Interviewer: The target is the ribosomal silencing factor RsfS from a Planctomycetota bacterium.

Target sequence: MCQCYCCHSSSNSTSKFRLKATNNKENARALALGLAHEAFRLKGENIRALDVSDFLYITDYFVIITAQSMRQTKAIAEALQITAKELTSSKGVIEGKASSSWLLADFGSVVVHVLTEESREFYDLDVLWDDAEELQLPDAE

Starting minibinder sequence: QSEEEEREREKRLKKIRLLIILQRRRKLFERRVRELRASGAPVSEIIEAAEKFMAFKKKMIDEYNAL

Predicted starting complex, target first:
Amino acid sequence: MCQCYCCHSSSNSTSKFRLKATNNKENARALALGLAHEAFRLKGENIRALDVSDFLYITDYFVIITAQSMRQTKAIAEALQITAKELTSSKGVIEGKASSSWLLADFGSVVVHVLTEESREFYDLDVLWDDAEELQLPDAE
Amino acid sequence: QSEEEEREREKRLKKIRLLIILQRRRKLFERRVRELRASGAPVSEIIEAAEKFMAFKKKMIDEYNAL
Repeated sequence: MCQCYCCHSSSNSTSKFRLKATNNKENARALALGLAHEAFRLKGENIRALDVSDFLYITDYFVIITAQSMRQTKAIAEALQITAKELTSSKGVIEGKASSSWLLADFGSVVVHVLTEESREFYDLDVLWDDAEELQLPDAE
Repeated sequence: QSEEEEREREKRLKKIRLLIILQRRRKLFERRVRELRASGAPVSEIIEAAEKFMAFKKKMIDEYNAL
């Protein structure tokens, strides 16, 4: 029940062609970019989207976001659940709620990391995946 | 049903976290070895660093498999 089944556009389209199977990777990429865009609107900093599909078989993309405070990590992660539900009909799952310095949000094909600056530096996530392809975020251009 | 799905996703996220921590420690270990070689340190120091990393790796793999 993936890309086109939940689309309201098919009910609004003047052309109702059969839905083609789409590249799940392309849908994952769009989700990663959408979540990154929303994180930017929420004042997340140093936002990067990385294609980890060749290194981690359990997801396709990481989105890494620096939050300005522990309170903001929770606020960003919870807001992204709302965005994910709008984009995919699933709000995902947040892990690490007991620790506000590094939260993970699982949206299936995209896993979002929201960290304080200190935690991001300590875990060095940016360097761990230095061979991964980085997506070009819309606001970077 | 939704509680069981949430629990499975939490296990998945805990596994992802363990993999990241392990990879972080691997990179630190590799850097330490390069530093020891550059300084001319005795091979015994490189062996000690490798033993510490392998013990940590075993601990992380055991934790991962227990999830």

Designer: Every structure and binding outcome here is a computed prediction, with no assay behind it.

Interviewer: With the starting binder as the template, what does proline in place of Arg12 do?

Designer: The template has no reliable pose, so its Arg12 has no known partners. The calculation disfavors the mutant, which also lacks a pose. Proline may disrupt the binder's first helix.

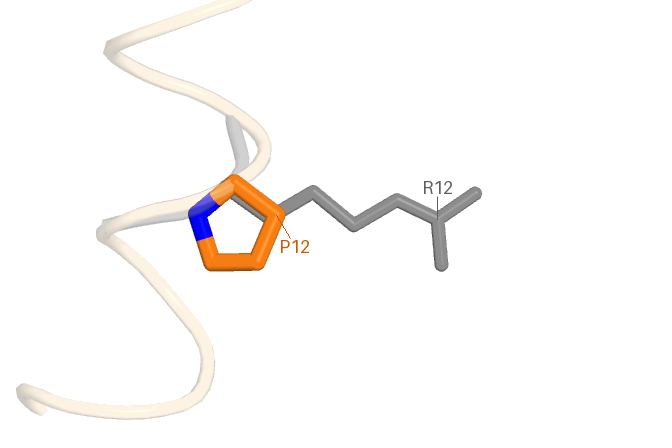
Proline (orange) in place of Arg12 (gray), with the old binder overlaid on the new pose and no target residue (blue) near enough to draw. The close-ups each come from a single predicted structure, whose polar contacts are dashed; the description keeps to bonds found in a majority of the models.

Interviewer: What about asparagine in place of Ile20?

Designer: Ile20 likewise has no assignable contacts. Predicted affinity falls, and the placement stays uncertain. Losing a hydrophobic side chain may be the cost.

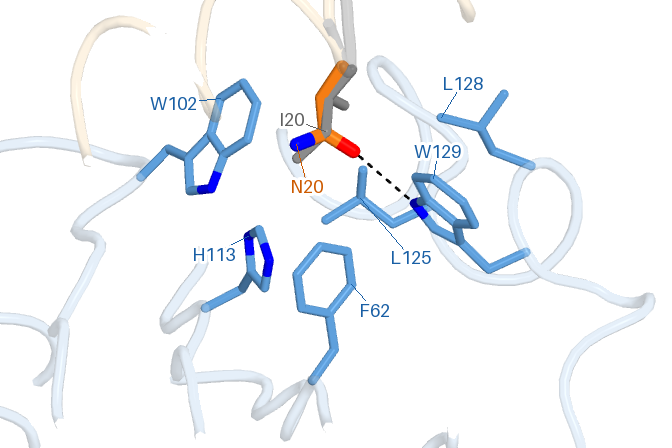
Asparagine in place of Ile20, with the target's Phe62, Trp102 and Leu125.

Interviewer: And phenylalanine in place of Arg9, with alanine in place of Arg17?

Designer: Neither arginine has established partners. The pair comes out behind in the prediction, with no dependable pose to explain why.

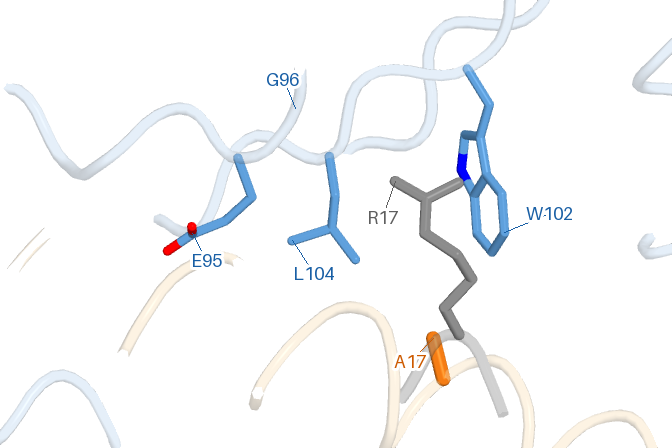
Alanine in place of Arg17, with the target's Glu95 and Trp102.

Interviewer: How does leucine in place of Glu10 fare?

Designer: Glu10's contacts are unknown too. This substitution is predicted to boost binding greatly, and the mutant becomes the template. A credible pose emerges, with Leu10 against the target's Val93 and Glu95. Leucine probably covers the valine better and removes a repulsion between glutamates.

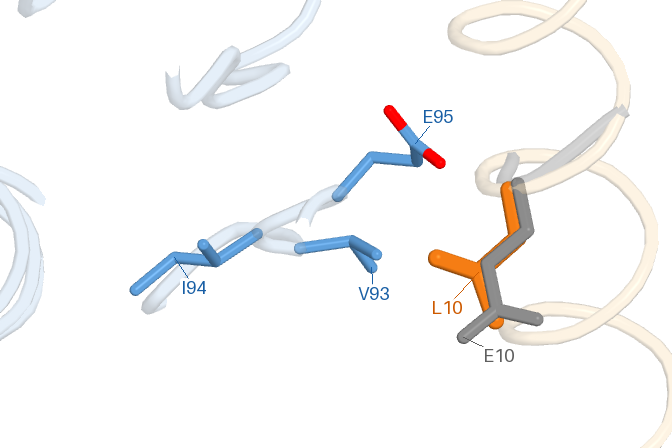
Leucine in place of Glu10, with the target's Val93 and Glu95.

Interviewer: What happens with asparagine in place of Leu13 and isoleucine in place of Arg24?

Designer: Leu13 rests on a target patch including Val93, Leu104 and Val111. Arg24 hydrogen-bonds to the target's Phe122 backbone and forms a salt bridge with Asp124. Predicted affinity falls sharply, and the pose becomes uncertain. Losing either the nonpolar packing or the polar bonds could be responsible.

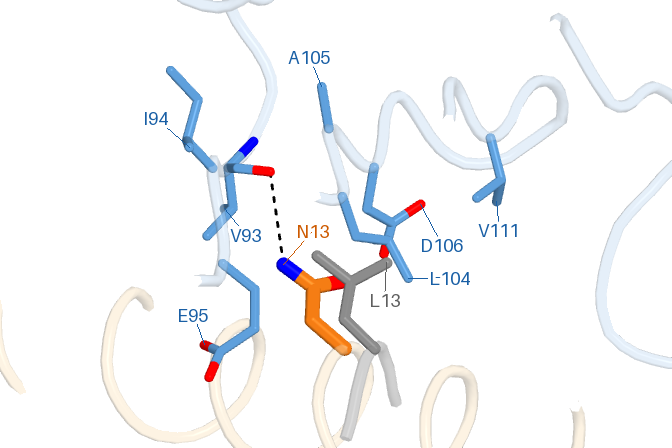
Asparagine in place of Leu13, with the target's Val93, Leu104 and Val111.

Interviewer: And leucine in place of Ile16, plus alanine in place of Arg17?

Designer: Ile16 touches the target's Ile58 and Leu104. Arg17 pairs with the target's Glu95 and hydrogen-bonds to the backbone there and at Trp102. The calculation strongly disfavors this mutant and finds no secure pose. Alanine cannot make those bonds, though leucine's different branching may also matter.

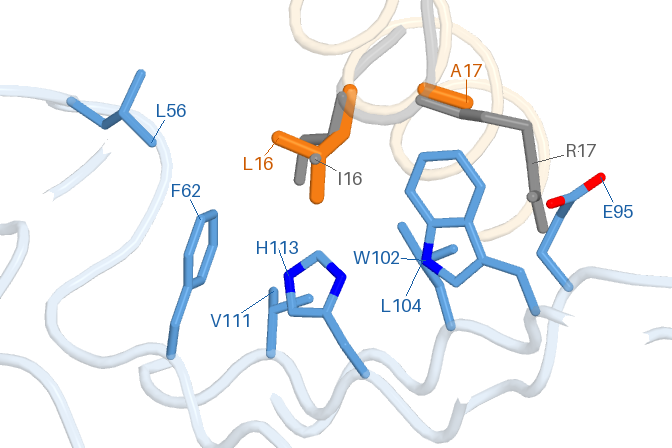
Leucine in place of Ile16 and alanine in place of Arg17, overlaid on the earlier pose, with the target's Glu95, Trp102 and Leu104.

Interviewer: What about glutamate in place of Arg12, with arginine in place of Lys14?

Designer: Arg12 forms a salt bridge with the target's Asp106 and bonds to the backbone of Ile58 and Gly108. Lys14 lies against the target's Glu95. The mutant comes out far behind in the prediction, without a trustworthy pose. Charge reversal beside Asp106 is the likelier cause, but it isn't tested alone.

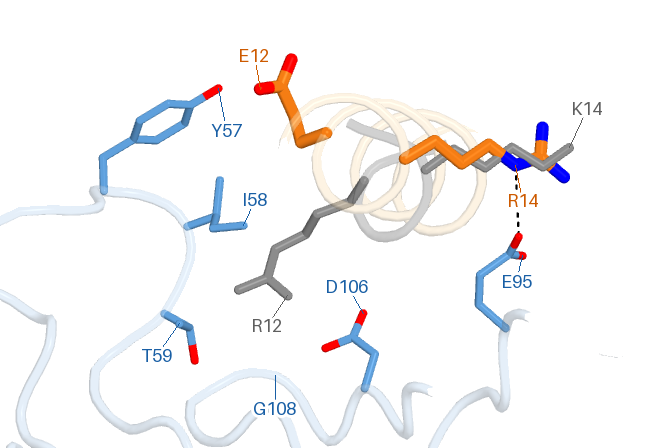
Glutamate in place of Arg12 and arginine in place of Lys14, with the target's Ile58, Glu95 and Asp106.

Interviewer: Take glutamine in place of Arg9 and valine in place of Leu13.

Designer: Arg9 touches the target's Val93 and engages Asp106 through a salt bridge and a backbone hydrogen bond. Leu13 covers the patch around Leu104. Predicted affinity rises markedly, making this the template. Gln9 hydrogen-bonds to both the side chain and backbone of Asp106, while Val13 keeps Glu95, Leu104 and Asp106. The binder's Ile16 now reaches Phe62, and Arg17 reaches Leu104. Smaller side chains may let the helix settle closer, though the credit can't be divided.

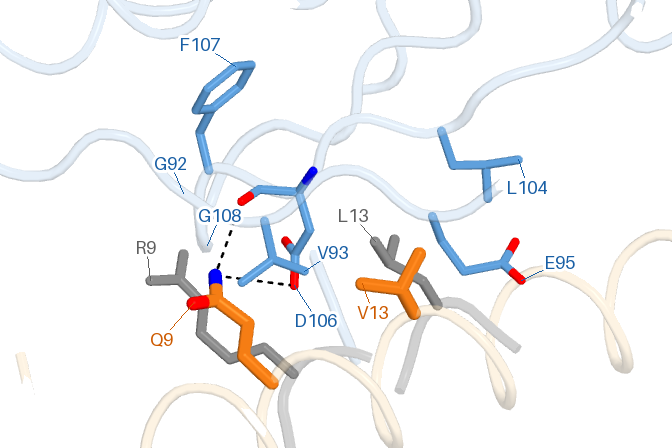
Glutamine in place of Arg9 and valine in place of Leu13, with the target's Val93, Leu104 and Asp106.

Interviewer: What does leucine in place of Arg24 do?

Designer: Here Arg24 bonds to the target's Phe122 backbone and leans on Phe122, Tyr123 and Leu128. The substitution is predicted to diminish binding greatly. Leucine still meets both aromatics but loses the hydrogen bond and Leu128, and the binder's Ile16 leaves Phe62. Arginine's reach and polar tip both seem useful.

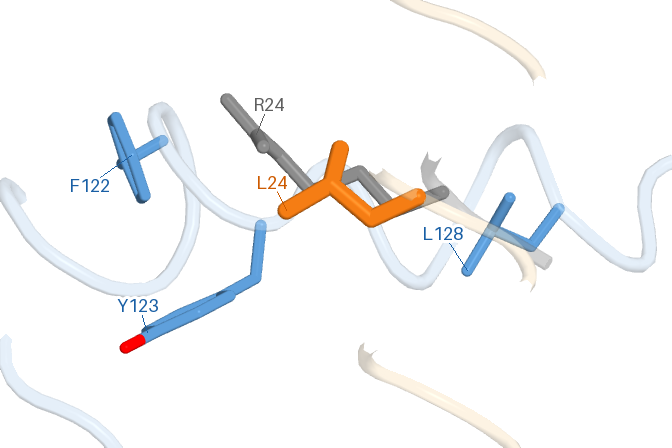
Leucine in place of Arg24, with the target's Phe122, Tyr123 and Leu128.

Interviewer: And tyrosine in place of Arg12, with leucine in place of Ile20?

Designer: Arg12 holds the target's Asp106, Ile58 and Gly108, while Ile20 sits among Phe62, Trp102, Leu125 and Trp129. The pair is heavily disfavored by the calculation, and no clear pose remains. Tyrosine gives up the salt bridge, and leucine may fit the pocket poorly.

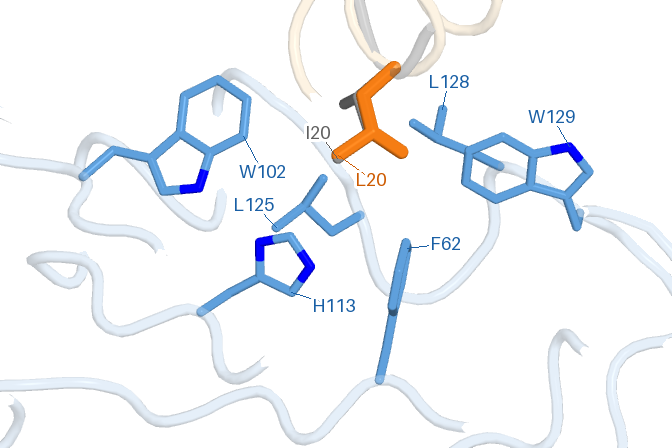
Leucine in place of Ile20, overlaid on the earlier pose, with the target's Phe62, Trp102 and Trp129.

Interviewer: How about valine in place of Ile20 and glutamate in place of Val43?

Designer: Ile20 occupies that aromatic pocket, while Val43, on the binder's second helix, has no lasting target contact. This mutant comes out ahead in the prediction and becomes the template. Val20 keeps Phe62, Trp102 and Leu125 but leaves Trp129, and the binder's Ile16 gains Val111. The smaller residue may seat more comfortably. Glu43 makes no steady contact either, though it could contribute indirectly.

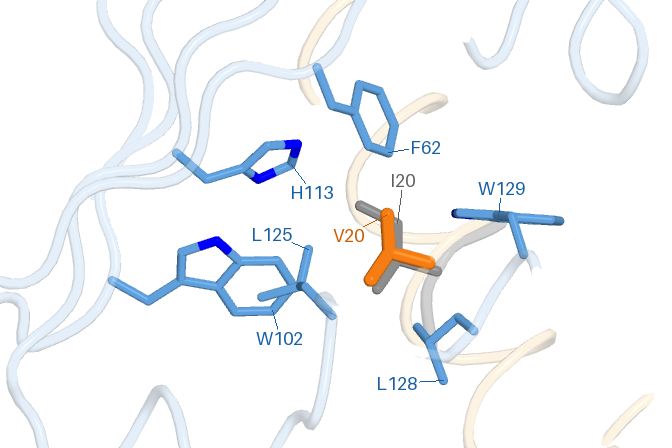
Valine in place of Ile20, with the target's Phe62, Trp102 and Leu125.

Interviewer: What about tyrosine in place of Arg17?

Designer: Arg17 has its salt bridge and backbone bonds, and lies across the target's Trp102 and Leu104. Predicted affinity falls steeply, and the pose is no longer dependable. A rigid, neutral ring probably can't reproduce that combination of charge and hydrogen bonding.

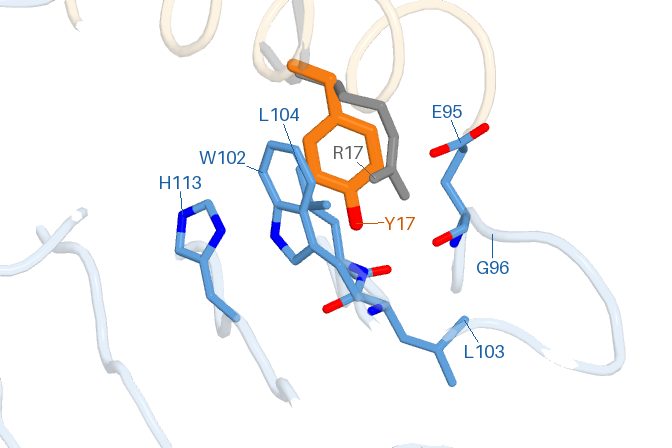
Tyrosine in place of Arg17, overlaid on the earlier pose, with the target's Glu95, Trp102 and Leu104.

Interviewer: Suppose we put arginine in place of Gln9 and glutamate in place of Leu10.

Designer: Gln9 bonds to the target's Asp106, and Leu10 covers Val93 and Glu95. Restoring the starting residues is strongly disfavored by the calculation. Arg9 bonds to Ser90 instead of Asp106, and Glu10 only grazes Val93. This fits leucine's earlier benefit, although arginine may share the blame.

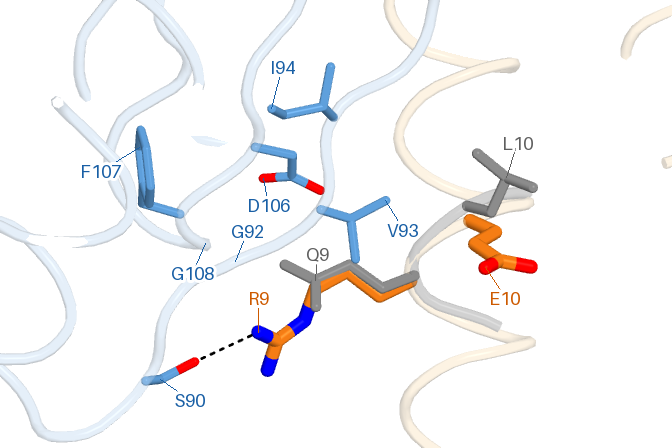
Arginine in place of Gln9 and glutamate in place of Leu10, with the target's Ser90, Val93 and Asp106.

Interviewer: And glutamine in place of Leu19, with tryptophan in place of Ile21?

Designer: Leu19 just brushes the target's Leu56, and Ile21 rests on Trp102. Together the substitutions are predicted to diminish binding substantially. Gln19 meets Leu56, but Trp21 contacts Tyr123 instead of Trp102. The binder's Gln9 also loses a bond to Asp106, and Lys14 leaves Glu95, so the bulky ring may shift the helix.

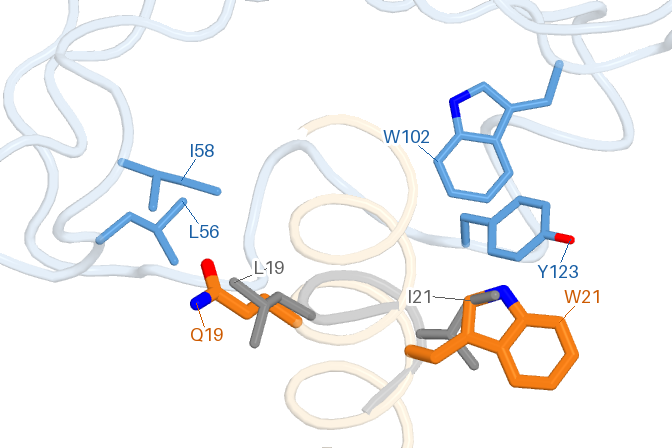
Glutamine in place of Leu19 and tryptophan in place of Ile21, with the target's Leu56, Trp102 and Tyr123.

Interviewer: What comes of glutamine in place of Arg17 and tryptophan in place of Arg24?

Designer: Arg17 grips the target's Glu95 and Trp102, and Arg24 the Phe122 region. The prediction puts this mutant far behind. Trp24 preserves the backbone bond and packing, whereas Gln17 retains only Leu104. The binder's Gln9 and Leu10 shed contacts too. That points toward position 17, without clearing the tryptophan.

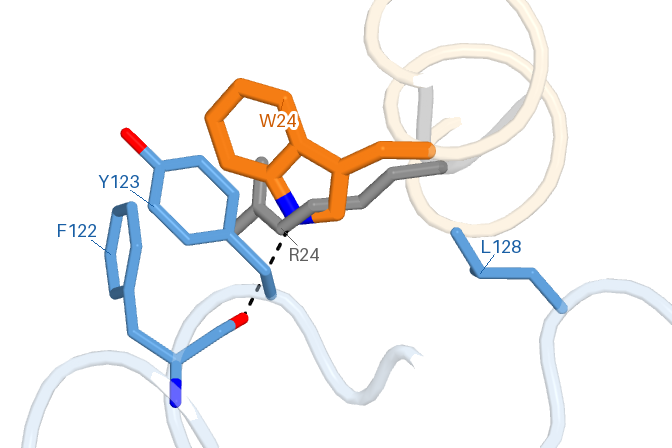
Tryptophan in place of Arg24, with the target's Phe122, Tyr123 and Leu128.

Interviewer: And alanine in place of Val13, with leucine in place of Arg17?

Designer: Both template residues touch the target's Glu95 and Leu104, with Arg17 supplying polar bonds. Predicted affinity falls a long way. The binder adopts a different pose, with Ala13 skimming Ile58 and Leu17 against Ile58 and Phe62. Without those bonds, the helix may drift toward another hydrophobic surface.

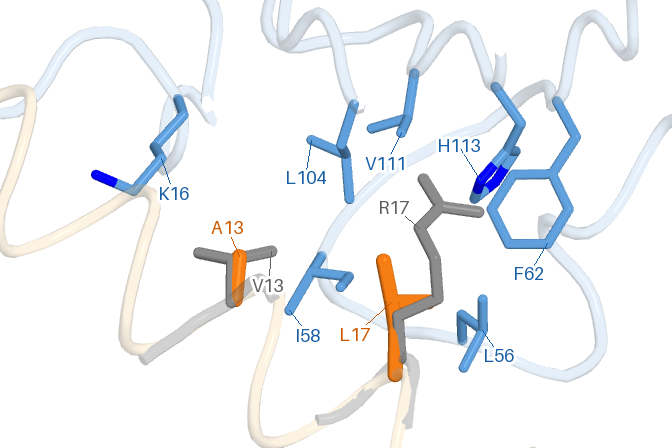
Alanine in place of Val13 and leucine in place of Arg17, with the old binder overlaid on the new pose, beside the target's Ile58 and Phe62.

Interviewer: What about valine in place of Ile21 and alanine in place of Lys27?

Designer: Ile21 touches the target's Trp102, while Lys27 lies on Leu128 and pairs with Asp130. The calculation disfavors the mutant by a wide margin. Val21 keeps Trp102, but Ala27 loses the salt bridge and hardly reaches Leu128. The binder's Val20 and Gln23 also lose contacts with Leu125, Leu128 and Trp129, suggesting that lysine helps secure this end, though its effect isn't isolated.

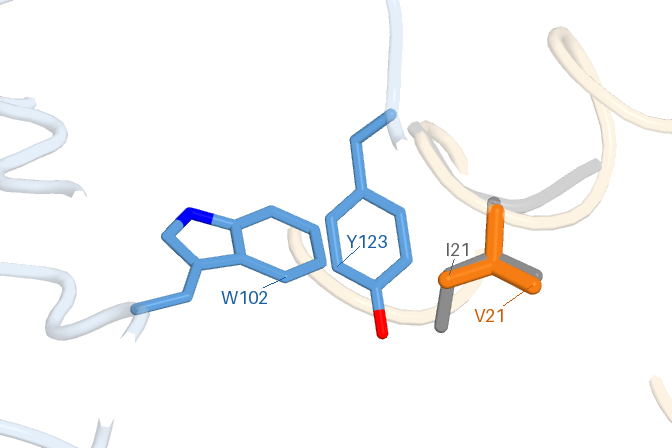
Valine in place of Ile21, with the target's Trp102 and Tyr123.

Interviewer: Which design is best overall?

Designer: The template carrying Gln9, Leu10, Val13, Val20 and Glu43, which has a confident modelled interface and comes out far ahead of the start in the prediction.

Its sequence is: QSEEEEREQLKRVKKIRLLVILQRRRKLFERRVRELRASGAPESEIIEAAEKFMAFKKKMIDEYNAL

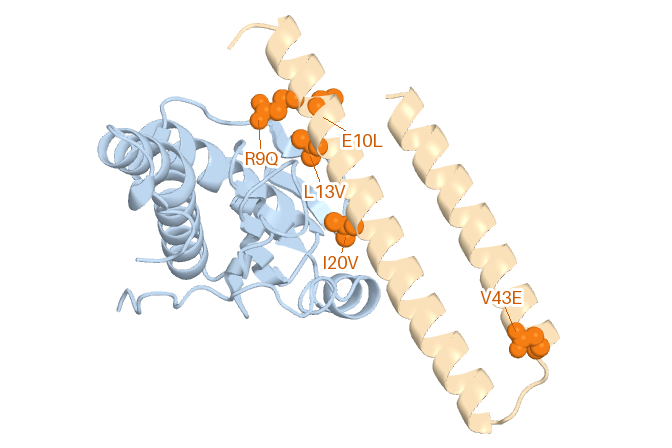
The final complex, with the target pale blue, the binder pale orange and side chains that differ from the start as orange spheres.

Interviewer: So what does this target want from a binder?

Designer: The predictions favor one helix with a compact hydrophobic face. Leu10 covers the target's Val93, Val13 and Ile16 meet Leu104, Val20 sits among Phe62, Trp102 and Leu125, and Ile21 rests on Trp102.

Around that face, they favor polar side chains that reach the target's acids and exposed backbone. The binder's Gln9 and Arg12 engage Asp106, Arg17 holds Glu95 and Trp102, Gln23 and Arg24 bond to the backbone of Leu128 and Phe122, and Lys27 pairs with Asp130.

They disfavor glutamate at binder position 10, proline at 12, asparagine at 20, tyrosine at 17 and leucine at 24. On the less certain evidence of paired substitutions, they also argue against an acid at 12, a bulky ring at 21, and giving up Arg17 or Lys27 for smaller neutral residues.